# Mutating a minibinder against a bacterial addiction module antidote protein

The target is a bacterial addiction module antidote protein, or possibly one domain of it.

Target sequence: MKLKSMHESLDSDLQDPEYVALYLNDALHEGSLEEFYLALRNVIRANQGMSQVADSTELGRESLYKALLESGNPQFSTVSKIVGALGLQISIEPVINAS

Starting minibinder: SDLERLKALLKRLEVLFEEFKAEFKKTGKKNMHLRAQFKFGLKVIRESKEEIAKIENGESDSSSEQVKKLLAEIEKLAEEFEDVINQ

Backbone model:
């Protein structure tokens, strides 16, 4: 028996900012860049009240989704604005040794 | 009490997490949603044990917002793990 649609469970989890942070960081660190863009689209979709994301990037919501899907290479400024609009920030951390 | 409820729910979650890990090892590493659930499960279990210890040491209050958050997170994760286990 296959799993039920992950969209139902995922949409609920993506209402939780701590889960979103883990989800996006996992995609960025363990997945491909394409997975990261997909993860961003899923987070945006799950948070229908994020129309400010489109405004701050000077793109409409549909155009924003297309940029993340079609090109697979949006400007970093666009990515940064999306993350900021989601109430998150991008952090650079040194690689942690076992200490 | 909320402390006793947290302990009981945590014990149940740990049992489910072990079963979830077995299913996760089969194919879950390819699924970014399951990877996130795995990592979030580790986080919630760790934080729950830490909070219980703080409360038992008199360093935190069993009616705290942290306890309420953990209770809600455990209930949701338990359902998600059961869904994966039963699939």
């Amino acid at each position: 028996m296959k799993l039920k649609s992950m969209h139902e469970s995922l949409d609920s989890d993506l209402q939780d900012p701590e889960y979103v942070a883990l989800y996006l960081n996992d995609a960025l660190h363990e997945g491909s860049l394409e997975e990261f863009y997909l993860a961003l689209r899923n987070v945006i979709r799950a948070n229908q009240g994020m129309s400010q994301v489109a405004d701050s990037t000077e793109l409409g919501r549909e155009s924003l989704y297309k940029a993340l899907l079609e090109s697979g290479n949006p400007q970093f400024s666009t990515v940064s604005k999306i993350v900021g609009a989601l109430g998150l920030q991008i952090s650079i951390e040194p690689v942690i040794n076992a200490s | 009490s909320d402390l006793e409820r947290l302990k009981a729910l945590l014990k149940r979650l740990e049992v489910l997490f072990e079963e979830f890990k077995a299913e996760f090892k089969k194919t879950g590493k390819k699924n970014m949603h399951l990877r996130a659930q795995f990592k979030f499960g580790l986080k919630v279990i760790r934080e729950s044990k830490e909070e219980i210890a703080k409360i038992e040491n008199g360093e935190s209050d069993s009616s705290s917002e942290q306890v309420k958050k953990l209770l809600a997170e455990i209930e949701k994760l338990a359902e998600e793990f059961e869904d994966v286990i039963n699939q």

All structures and effects described here were computed, and none was measured in an experiment.

## The binding face of helix 2

The first variant carried F40Y in the binder's helix 2, and predicted binding was sharply reduced. F40 had rested against target Y19 and L22, whereas the tyrosine variant could not be placed reliably on the target. The added hydroxyl may have been hard to accommodate in this setting, though the contacts did not show why.

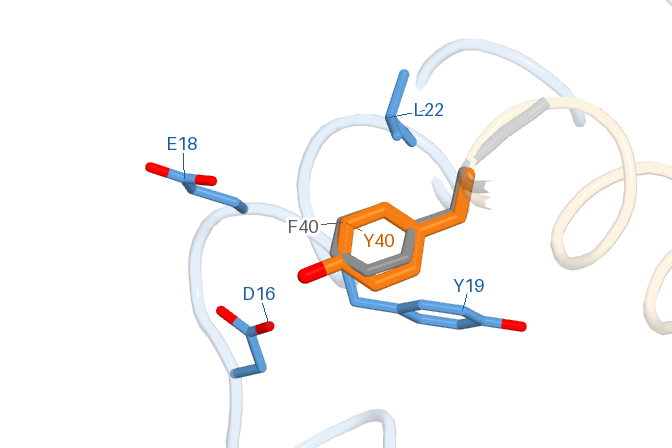
F40Y overlaid on the earlier design's pose near target D16, E18, Y19 and L22, with the old side chain gray, the new one orange and target residues blue. Here and below, any dashes link polar atoms that lie close in one sampled model; some don't hold up in repeat predictions, and the text doesn't count them.

With L34A and R35Q together in helix 2, predicted affinity fell steeply. Binder L34 had only grazed target M6, but R35 had formed salt bridges with target D26 and E35. Glutamine has no charge to offer those acids, a plausible reason why no dependable pose emerged, although L34A may have contributed.

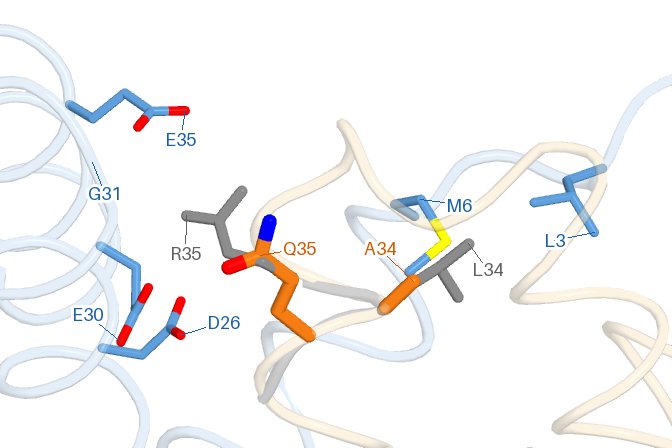
R35Q and L34A overlaid on the earlier pose, with target L3, M6, D26, E30, G31 and E35.

## The C-terminal end and the flank of helix 2

D83N, late in helix 3, left predicted binding essentially unchanged. The aspartate had no lasting contact with the target, and the asparagine merely brushed target L3 and K4, while binder M32 lost touch with target A39. The starting design remained the best so far.

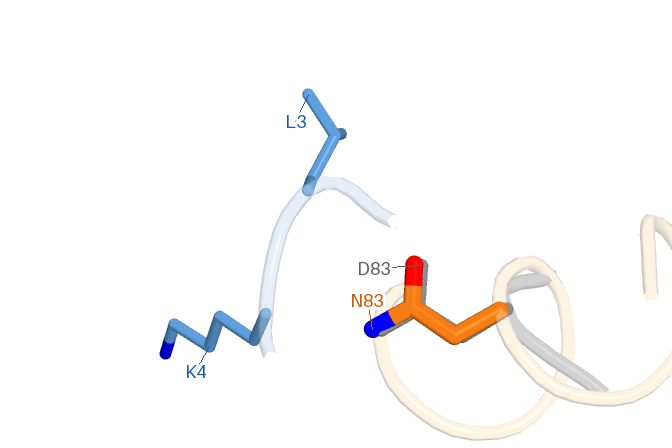
D83N beside target L3 and K4.

K43L in helix 2 also made little difference to predicted affinity and was not kept. Leucine lay against target E18 where lysine had formed a salt bridge, and binder M32 lost contact with target Y23 and A39. That salt bridge appeared dispensable, perhaps because nonpolar contact compensated.

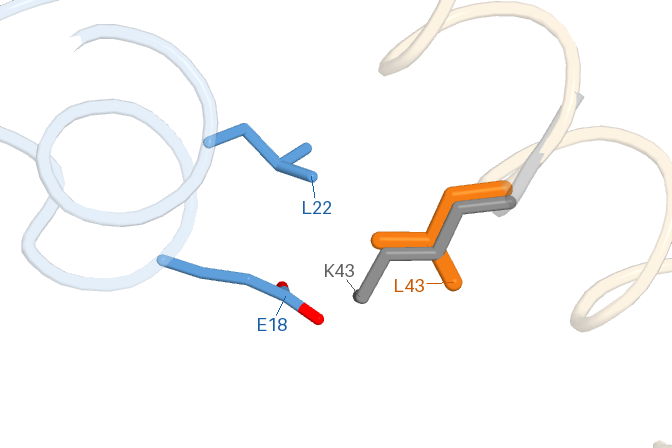
K43L with target E18 and L22.

Combining Q37E in helix 2 with Q87W at the C-terminus was predicted to diminish binding. Binder Q37 had lightly touched target S9, D13 and Y19, and Q87 had leaned on target K2. The variant's pose was uncertain. A new negative charge near target D13 could have been responsible, as could the bulky terminal tryptophan.

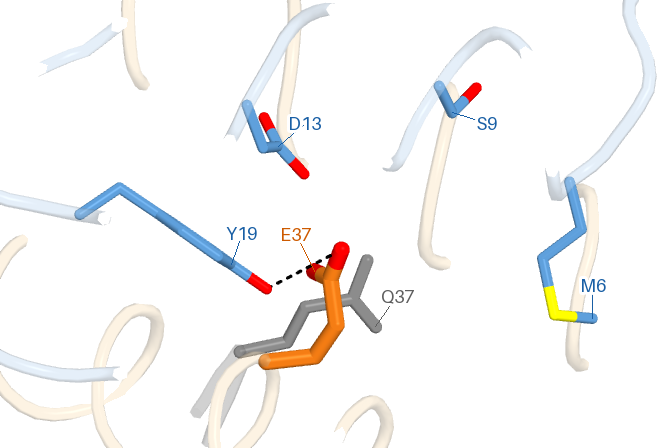
Q37E with target M6, S9, D13 and Y19.

## The target's acidic patches

The next variant paired K43R in helix 2 with E73W in helix 3, and the modelled interaction got much stronger. Binder E73 had sat close to two like charges, target D16 and E18. Tryptophan instead hydrogen-bonded to D16 and lay against E18. Arginine kept position 43's salt bridge to E18 and added packing, while binder K69 lost its own bridge to that residue.

Relief of charge repulsion was a likely contributor, but neither mutation was tested alone. Both were carried forward in the new best design so far.

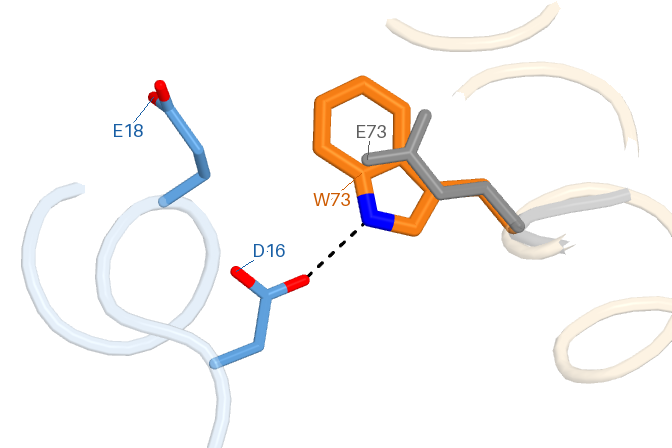
E73W with target D16 and E18.

R35V in helix 2, together with D83W in helix 3, caused a large fall in predicted affinity. Binder R35 had bridged to target D26 and E35 and pressed against E30, whereas D83 had scarcely reached target S5. No reliable pose remained. Valine is short and uncharged, so the lost salt bridges again offered an explanation, though the tryptophan could not be ruled out.

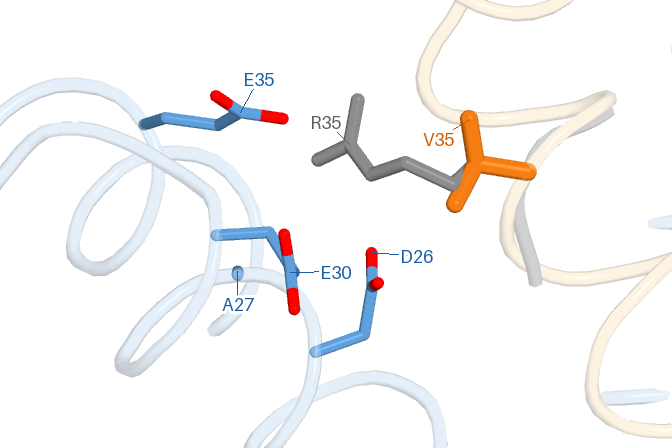
R35V overlaid on the earlier pose, with target D26, A27, E30 and E35.

F40Y was then tried on the best design so far, and predicted binding was about unchanged. Tyrosine packed against target Y19 and L22 as phenylalanine had. Nearby, binder W73 shifted from target E18 toward D13 and Y19, R43 lost its packing on E18, and K69 regained its salt bridge.

F40 stayed. The contrast with the first variant suggested that tolerance of a mutation can depend on the rest of the interface.

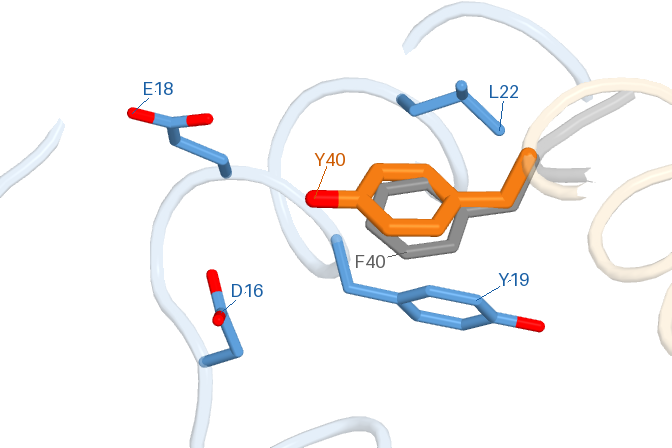
F40Y with target D16, E18, Y19 and L22.

K39D, a charge reversal in helix 2, was predicted to diminish binding greatly. The lysine had lain along target L22 and formed salt bridges with D26 and E30. Aspartate would bring a negative charge to those same acids, and repulsion probably explained why the variant found no convincing pose.

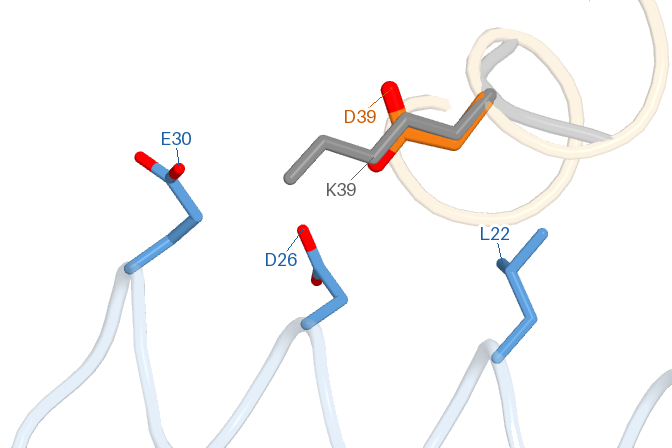
K39D overlaid on the earlier pose, with target L22, D26 and E30.

## Helix 3 and its partners on helix 2

Predicted affinity held steady with I85A at the end of helix 3. Neither isoleucine nor alanine made a persistent contact with the target, so the interface had little to gain or lose. The mutation was not kept.

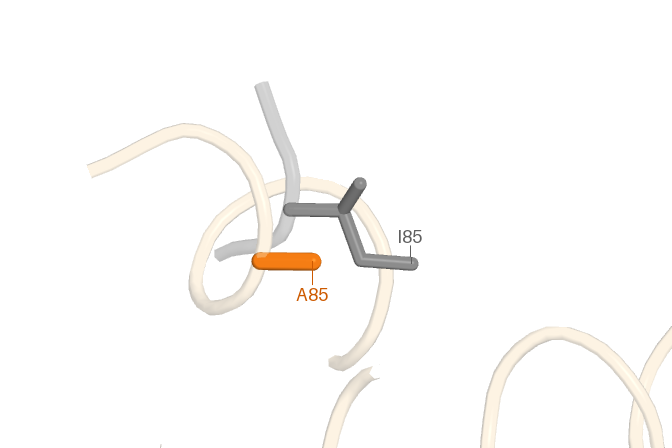
I85A, with no target residue close enough to be drawn.

When K39R in helix 2 was combined with W73K in helix 3, the modelled interaction got much weaker. Arginine retained the salt bridges to target D26 and E30 but not the lysine's packing on L22 and D26. At binder position 73, a salt bridge to target E18 replaced the ring's packing and its hydrogen bond to D16. Matching charges apparently did not make up for lost close contact, although the two effects could not be separated.

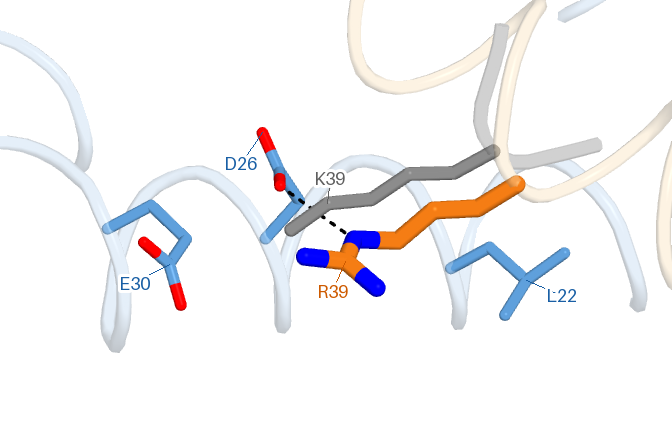
K39R with target L22, D26 and E30.

K69Y in helix 3 was predicted to boost binding. The lysine had by now only skimmed target E18, whereas tyrosine both lay against target D16 and hydrogen-bonded to it. Binder W73 traded its contact with E18 for D13 and Y19, F40 picked up E18, and K76 lost some packing on target S12.

A ring bearing a hydrogen-bond donor seemed to suit the target's D16 loop better than a flexible lysine. K69Y joined the best design so far.

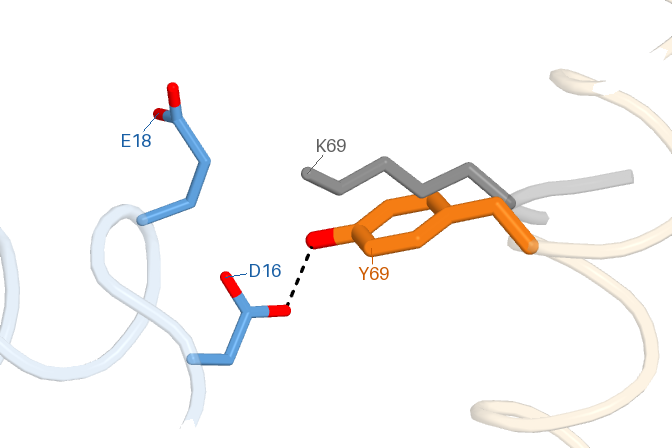
K69Y with target D16 and E18.

Predicted binding was greatly reduced by A36G in helix 2 together with W73F in helix 3. Binder A36 had nestled against target Y19 and Y23, and W73 had covered D13, D16 and Y19. Glycine removes the methyl group and tends to destabilize helices, while phenylalanine cannot donate a hydrogen bond to D16. Either could explain why the pose became unreliable.

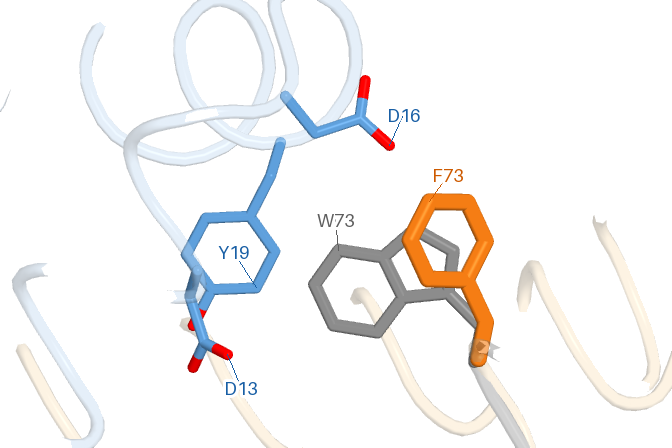
W73F overlaid on the earlier pose, with target D13, D16 and Y19.

## The target's N-terminal helix and neighboring surfaces

M32D and H33K, side by side in helix 2, made the modelled interaction far weaker. Binder M32 had packed against target E35 and L38, and H33 against M6 and L10. The variant had no trustworthy pose, plausibly because it put charges against nonpolar side chains and an aspartate near target E35.

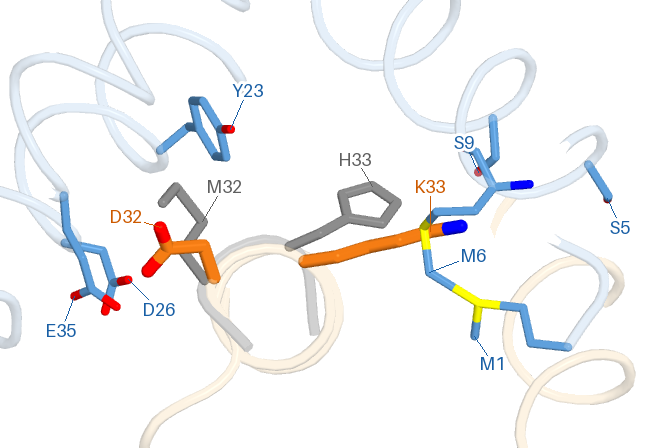
M32D and H33K overlaid on the earlier pose, with target M1, S5, M6, S9, Y23, D26 and E35.

With A72E and W73Y in helix 3, predicted affinity fell sharply. Binder position 72 made no stable target contact before or after. Y73 kept the hydrogen bond to target D16 but no longer covered D13 and Y19, and binder Y69 lost its hold on D16. Binder K76 also lost its bond to the backbone of target S12. The smaller ring may have supported this network less well, though the added negative charge could also have mattered.

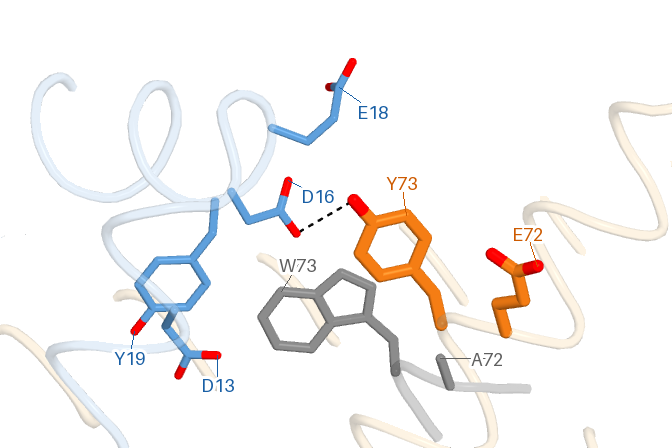
W73Y and A72E with target D13, D16, E18 and Y19.

H33F in helix 2 left predicted binding roughly where it was. Phenylalanine preserved the contacts with target M6 and L10 and also reached Y23. The site seemed to accept either ring, but the extra contact brought no clear gain, and H33 stayed.

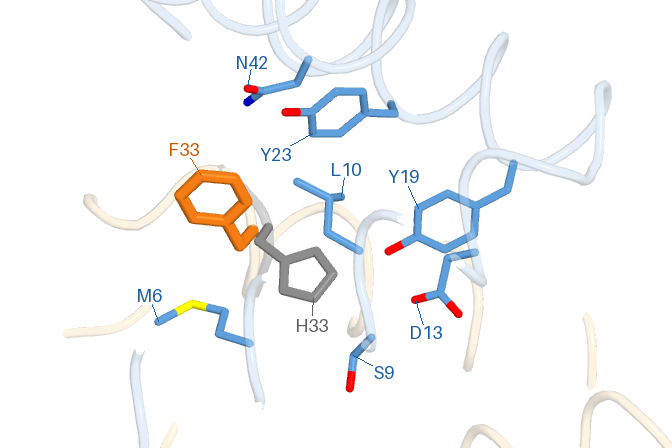
H33F with target M6, S9, L10, D13, Y19, Y23 and N42.

Q37N in helix 2 plus K76E in helix 3 was predicted to diminish binding severely. Binder Q37 had made a backbone hydrogen bond with target Y19, while K76 had hydrogen-bonded to S12 and formed a salt bridge with D13. No well-defined pose survived. Glutamate would be expected to repel D13, although the shorter asparagine may have played a part.

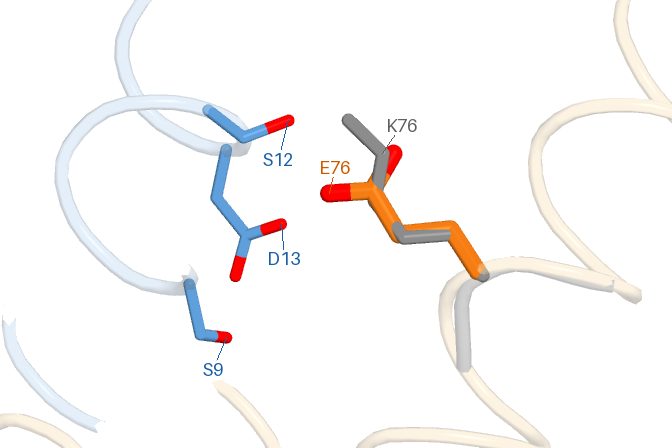
K76E overlaid on the earlier pose, with target S9, S12 and D13.

## What this target wants from a binder

The best design overall carried K43R, K69Y and E73W. Its predicted binding was greatly improved over the start, and its interface was modelled with confidence.

Final minibinder: SDLERLKALLKRLEVLFEEFKAEFKKTGKKNMHLRAQFKFGLRVIRESKEEIAKIENGESDSSSEQVKYLLAWIEKLAEEFEDVINQ

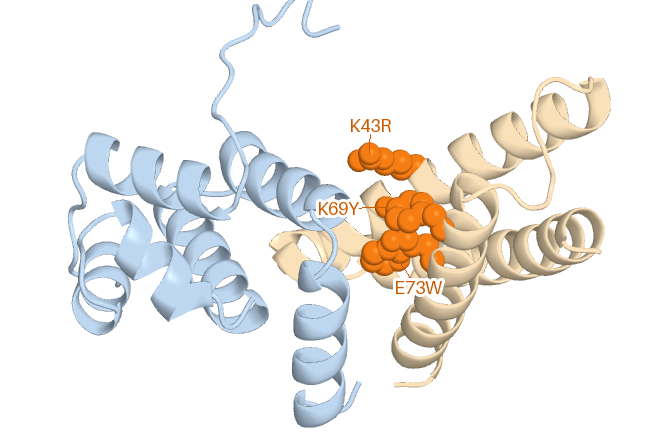
The final complex, with the target pale blue, the binder pale orange and the side chains that differ from the start as orange spheres.

The predictions favor positive side chains facing the target's acids: binder R35 at D26 and E35, K39 at D26 and E30, and K76 at D13. Around target D16, they favor rings that can both pack and donate a hydrogen bond, namely binder Y69 and W73, with R43 alongside at target E18. Every variant replacing R35, W73 or K76 did much worse in the predictions, though each carried a second mutation.

The target's nonpolar surfaces appear to want uncharged partners: binder M32 at L38, a ring at position 33 against M6 and L10, the small A36 against Y19 and Y23, and F40 against Y19 and L22. Tyrosine at position 40 was tolerated only once R43 and W73 were present.

The predictions argue against acids facing this acidic surface, most directly at binder position 39, and against giving up close packing for a charge. Single mutations at the peripheral binder positions 83 and 85 offered no predicted gain.